# Substitutions in a minibinder against a bacterial Activator of Hsp90 ATPase homologue

The target was a bacterial Activator of Hsp90 ATPase homologue 1/2-like C-terminal domain-containing protein.

Target sequence: MNTNISRITINAPAAQVWNAITQPELVKQWQYGTDLITSWQAGSPIIFRNEWEGKIFEQKGTVFEFVPYSLVRYTLFAPRPDLEDAPENYLTMIYQLQETNGQTTLSIIQNDPRPRLEPATSESESTDESENSVLTALKQLVEG

Starting minibinder: SKKEKVEEAFKIMRRIFRRYLPGYKKKELDEYVDLPNKIILSALVKRDPGLLDRKSPKELAEILRKHAANFDPAFFALKSN

The predicted pose of the binder on its target:
Amino acid sequence: MNTNISRITINAPAAQVWNAITQPELVKQWQYGTDLITSWQAGSPIIFRNEWEGKIFEQKGTVFEFVPYSLVRYTLFAPRPDLEDAPENYLTMIYQLQETNGQTTLSIIQNDPRPRLEPATSESESTDESENSVLTALKQLVEG
Amino acid sequence: SKKEKVEEAFKIMRRIFRRYLPGYKKKELDEYVDLPNKIILSALVKRDPGLLDRKSPKELAEILRKHAANFDPAFFALKSN
Repeated sequence: MNTNISRITINAPAAQVWNAITQPELVKQWQYGTDLITSWQAGSPIIFRNEWEGKIFEQKGTVFEFVPYSLVRYTLFAPRPDLEDAPENYLTMIYQLQETNGQTTLSIIQNDPRPRLEPATSESESTDESENSVLTALKQLVEG
Repeated sequence: SKKEKVEEAFKIMRRIFRRYLPGYKKKELDEYVDLPNKIILSALVKRDPGLLDRKSPKELAEILRKHAANFDPAFFALKSN
């Protein structure tokens, strides 16, 4: 199991951050033009769909938990040429919101059960911090 | 040119991904890598029109690598060259 955690503090109440991560029309604005397709009912499907020049890129899974203003949990299969669409290849995605003094901290937790990818040879290089992170786009959308 | 920068950045991305999945057919892997990167780059340039003027192909590839994790979390584990 490989766990990745991303956090960002947004100067807005939890309800506004919640709307931005759960309403398809808002998700489309900060998440690469993605079409979010879901009813948010536990046990129902969730689909993230993108299109580029007629080609479809689609990630899919199942909603597990939906606790307004607080928590969403779903599974997700990101297509990869070497992996079958099988339960052992689904990630668990968790969004957690915690509001303090009118600010909301969003934590995005990704639990990946797939074997860790390793390079054939190890190399390293210093890189700039991302100026165009997707979470920065979310923050700007909510605060703007 | 901006078109040449983008093509070079995509070549770098394909090389990075092939190092982590070396047993796959080159054409299938390149198609898998290209589509999310085209989607990501289109969105980034729309939000920041000056991006291609400021960034080298290597810098663009590193930006794309970090964003690709939102399409496949396995990319969190990848390191740039």

Every structure and every change in binding described here was predicted by computer rather than measured.

## Y24V

Set against the starting design, the Y24V mutant was predicted to be a stronger binder. In a binder loop, Y24 had rested against target P81 and D82 and hydrogen-bonded to the P81 backbone. Valine only grazed P81, but the binder shifted, bringing its F17 and E28 onto that proline and moving a hydrogen bond made by its H67 from target N132 to S133. The smaller residue may have allowed a better overall fit. This mutant became the template, the best design so far and the basis for comparison.

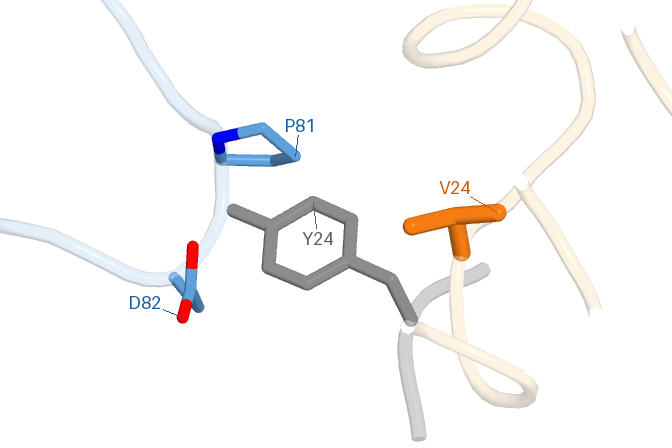
Y24V beside target P81 and D82, with the old side chain in gray, the new one in orange and target residues in blue. Only one of the repeated predictions is pictured each time, with dashes for its possible hydrogen bonds; the discussion ignores those that don't recur across predictions.

## F76A

Mutant F76A behaved in the predictions as a binder equivalent to the template. Removing the ring from helix 4 ended its contact with target N4 and shifted the pose, so that contact apparently contributed little. The template kept F76.

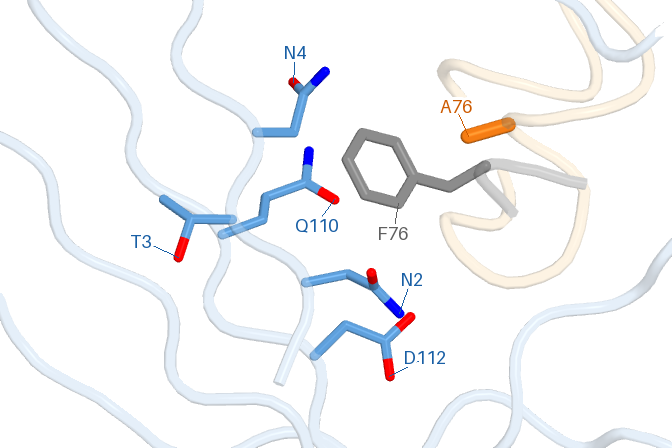
F76A with target N2, T3, N4, Q110 and D112.

## A77D

A77D was computed to be neutral for binding. This helix 4 alanine had only brushed target R116 and L117, and aspartate found no lasting partner as the binder repositioned. There was probably little to gain or lose here, and the template stayed the same.

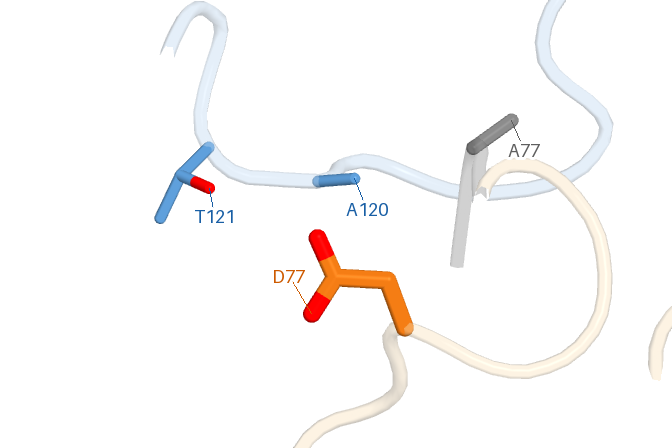
A77D near target A120 and T121, with the old binder overlaid on the new pose.

## H67V

In silico, the H67V mutant's affinity fell far below the template's. From helix 3, histidine had both touched and hydrogen-bonded to target Y32 and S133. Valine still reached the tyrosine, but its side chain cannot form hydrogen bonds, a likely reason for the large loss. H67 was retained.

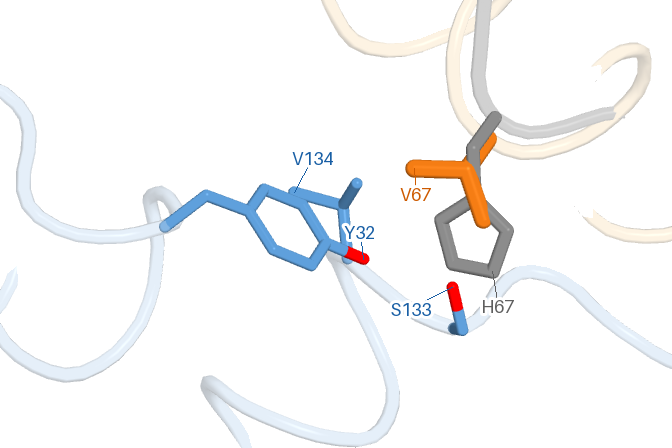
H67V with target Y32, S133 and V134.

## Y20V+K66L+F71I+F76Y

Compared with the template, Y20V+K66L+F71I+F76Y was a weaker binder in the modelling. In helix 1, V20 kept target L117 and P119 but lost E118. In helix 3, L66 skimmed target E129 instead of S130 and E131, while I71 kept target Y32, F57 and Q59 but lost N50. In helix 4, Y76 no longer held target N4.

Thinner packing may explain the decline, though no single substitution can be blamed. The set was dropped.

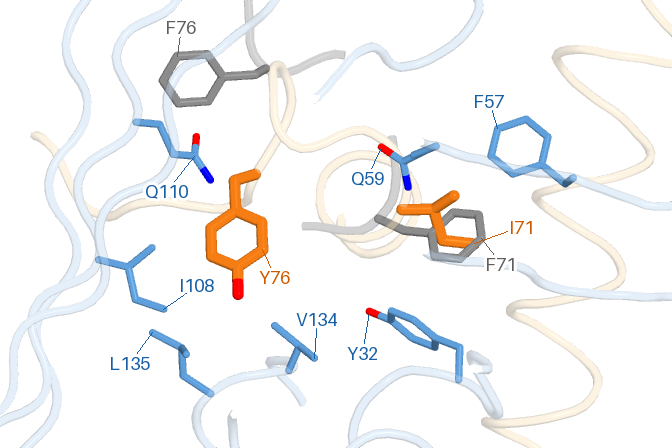
F71I and F76Y with target residues including Y32, F57, Q59 and Q110.

## A43Y+F76A+A77D+S80D

Mutant A43Y+F76A+A77D+S80D behaved as an improved binder in the predictions. In helix 2, A43 had touched only target Y32. Tyrosine also lay against target W30 and hydrogen-bonded to the backbones of Q29 and W30. A76 lost target N4, D77 lightly met target T127, and D80 gave up serine's hydrogen bond to target R116. The pose moved, and binder N70 gained a hydrogen bond to target Y32.

F76A and A77D had each been neutral alone, and a ring tipped with a hydroxyl makes Y43 a plausible contributor. However, its effect was never separated from S80D or from the combination. All four substitutions entered the template.

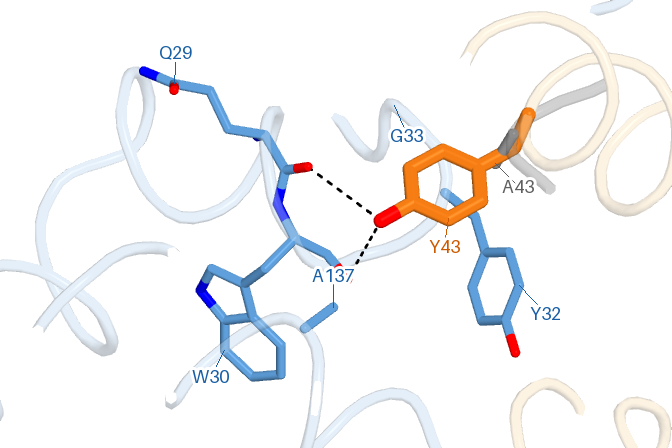
A43Y with target Q29, W30, Y32, G33 and A137.

## L35E

L35E was neutral for predicted binding. The helix 2 leucine had lain against target W52, K55 and F57. Glutamate kept F57 and formed a salt bridge with K55, but lost W52, while the salt bridge between binder D72 and target R80 also disappeared. These changes may have cancelled out, and L35 stayed.

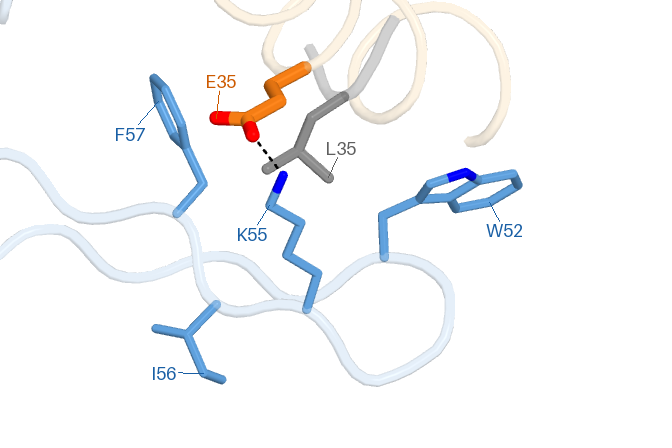
L35E with target W52, K55, I56 and F57.

## I40V

The I40V mutant's computed affinity was on par with the template's. Both branched side chains reached target Y32 from helix 2, suggesting that isoleucine's extra carbon was dispensable. The substitution was not carried forward.

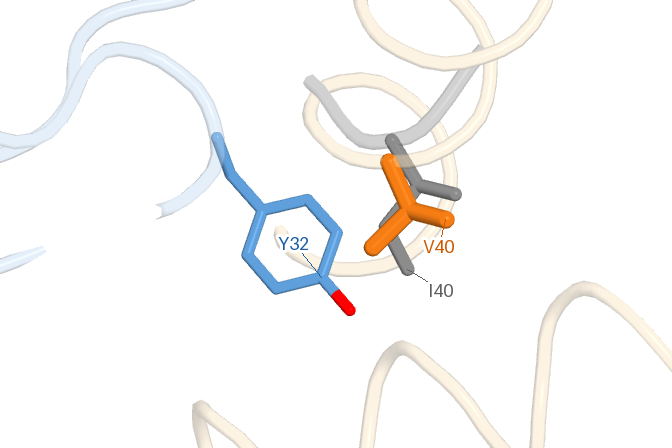
I40V beside target Y32.

## Y32W

The binder's Y32W mutant was predicted to bind about as well as the template. Tryptophan reproduced what tyrosine had done from helix 2, lying against target R80 and P81 and hydrogen-bonding to the P79 backbone. Both offer an aromatic face and a hydrogen-bond donor, which probably made them interchangeable. The template kept tyrosine.

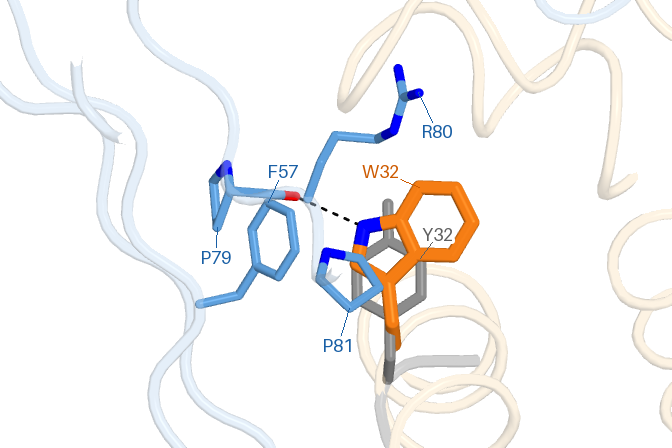
Binder substitution Y32W with target F57, P79, R80 and P81.

## P36L

Mutant P36L emerged from the calculations as an improved binder. Like proline, leucine contacted target F57. Elsewhere, binder Y32 gained contact with target F57 and P79, and binder V24 with target D82.

Position 36 lies within helix 2, where proline cannot donate the usual backbone hydrogen bond. Leucine may have made the helix more regular while offering F57 a larger hydrophobic surface. P36L joined the template.

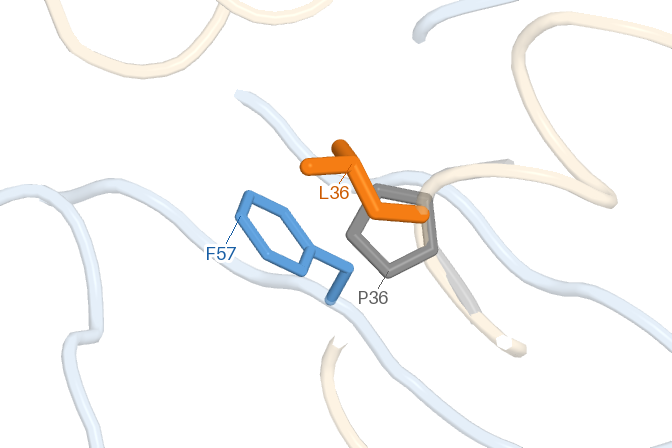
P36L beside target F57.

## I39T

I39T was unfavorable for predicted binding. Isoleucine had spanned target N50 and F57 from helix 2, whereas threonine reached only N50, and binder Y32 also lost its packing against target P79. A shorter, more polar side chain probably covered this partly aromatic surface less well. I39 was kept.

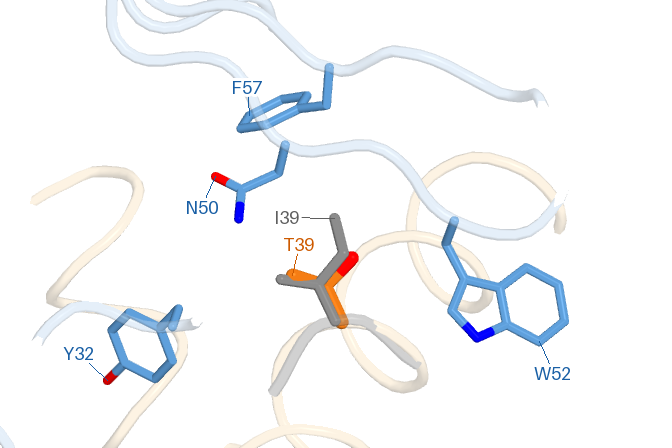
I39T with target Y32, N50, W52 and F57.

## Y20S

In silico, the Y20S mutant's affinity roughly matched the template's. The helix 1 tyrosine had stretched along target loop residues L117, E118 and P119. Serine instead hydrogen-bonded to E118, while binder L21 and L78 picked up L117, perhaps compensating for the missing ring. The template was unchanged.

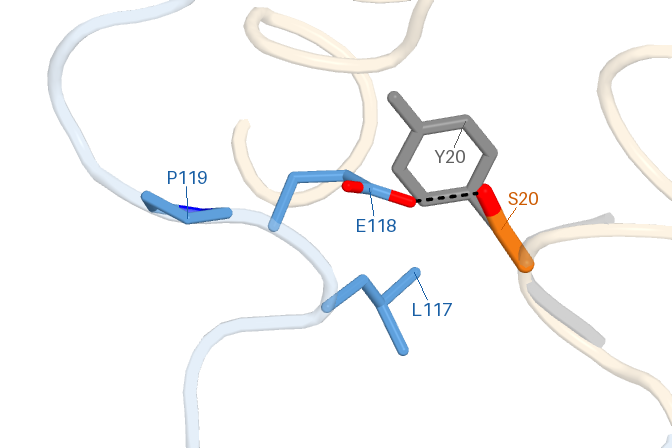
Y20S with target L117, E118 and P119.

## L21F

Next to the template, the L21F mutant was modelled as an equivalent binder. In the loop after helix 1, phenylalanine kept leucine's contact with target D82 and added R80 and L117. Binder F75 lost L117, however, and binder Y20 lost target P119, so the larger ring may simply have redistributed contact. L21 remained.

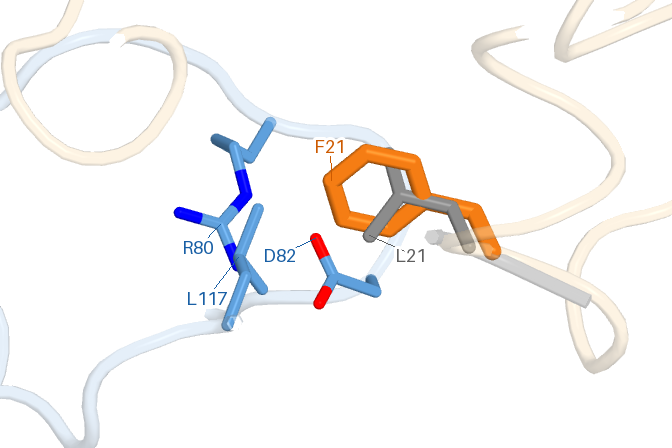
L21F with target R80, D82 and L117.

## H67N

Mutant H67N performed much like the template in the predictions. Asparagine preserved the hydrogen bond from helix 3 to target Y32 and exchanged the one to the N132 backbone for one to S133. Together with the large loss for valine, this suggests that hydrogen bonding mattered more here than the histidine ring itself. The template kept H67.

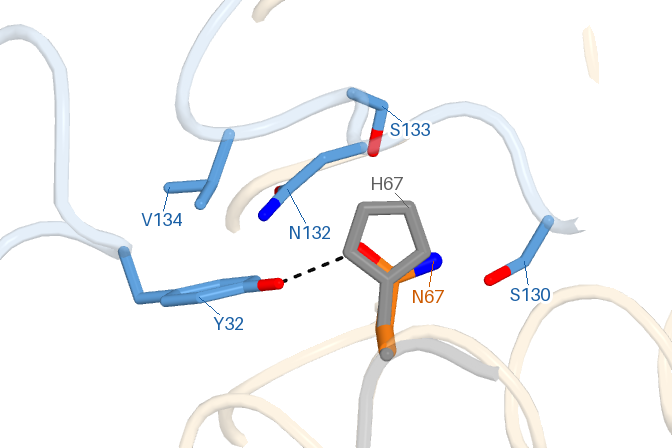
H67N with target Y32, S130, N132, S133 and V134.

## R19K

R19K was predicted to be neutral for binding. In helix 1, R19 had made a backbone-to-backbone hydrogen bond with target A120. Lysine preserved the positive charge but had no persistent target contact, so that bond seemed expendable. The substitution was left out.

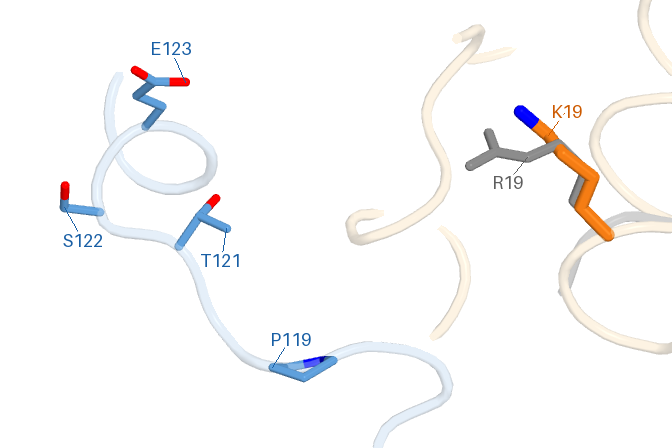
R19K near target P119, T121, S122 and E123.

## P73W

The P73W mutant's computed affinity dropped sharply relative to the template. Tryptophan met the same target residues as the helix 4 proline, L91 and Q110, so those contacts alone did not explain the loss.

Elsewhere, binder D72 lost target A78, binder R19 and Y20 lost target A120 and P119 respectively, and binder D48 approached the similarly negative target E131. The bulky ring may have fitted poorly, or proline's rigidity may have helped shape this segment. P73 stayed.

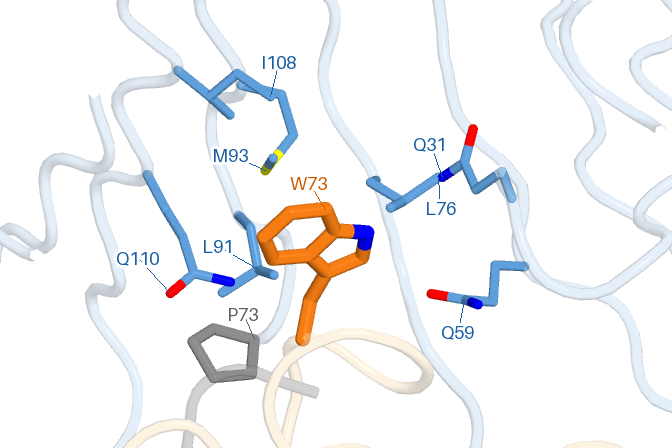
P73W with target residues including Q59, L91, M93 and Q110.

## Y20I

Set against the template, the Y20I mutant was expected to bind about equally well. Isoleucine in helix 1 kept target E118 but lost L117 and P119. Binder R19 gained a salt bridge to E118 and binder L21 reached L117, again suggesting that neighbors could make up the difference. Y20 was retained.

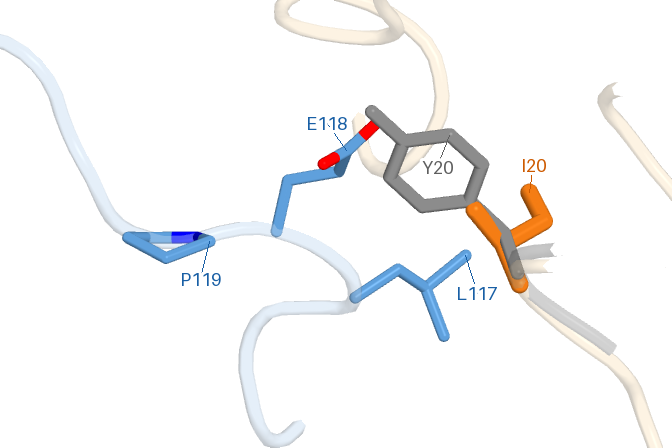
Y20I with target L117, E118 and P119.

## The final design: Y24V+P36L+A43Y+F76A+A77D+S80D

The best design overall was the template established by P36L. It was predicted to bind far better than the starting design, and its interface was modelled with confidence.

Final sequence: SKKEKVEEAFKIMRRIFRRYLPGVKKKELDEYVDLLNKIILSYLVKRDPGLLDRKSPKELAEILRKHAANFDPAFADLKDN

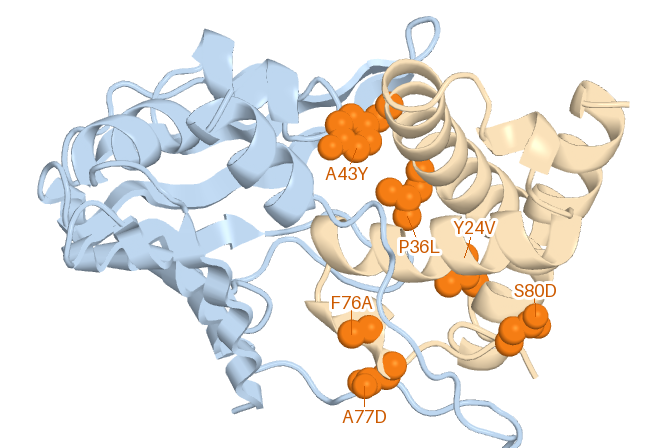
The whole final complex, with the target in pale blue, the binder in pale orange and side chains that differ from the start as orange spheres.

## What this target wants from a binder

The predictions favored a helix 2 that covered the target's aromatic residues W30, Y32 and F57. Leucine was preferred to proline at binder position 36, and isoleucine to threonine at 39, while either isoleucine or valine served at 40. Tyrosine at 43 combined ring contact with hydrogen bonding to the target backbone, although it was only tested in a group. At binder position 32, tyrosine and tryptophan both suited the target's P79 to P81 loop, and nearby at 24, valine was favored over tyrosine.

Farther along the binder, the predictions called for a hydrogen-bonding side chain at 67, histidine or asparagine, facing target Y32. They also supported keeping proline at 73 against target L91 and Q110. Binder F71 touched both target Y32 and F57 and looked prudent to keep, though it was never changed alone. Binder positions 19, 20, 21, 35, 76 and 77 tolerated the single substitutions tried, even when contacts came or went.

The changes to avoid, judging by predicted binding, were above all a nonpolar valine at 67 and a bulky tryptophan at 73, followed by a small polar threonine at 39 and the combination Y20V+K66L+F71I+F76Y.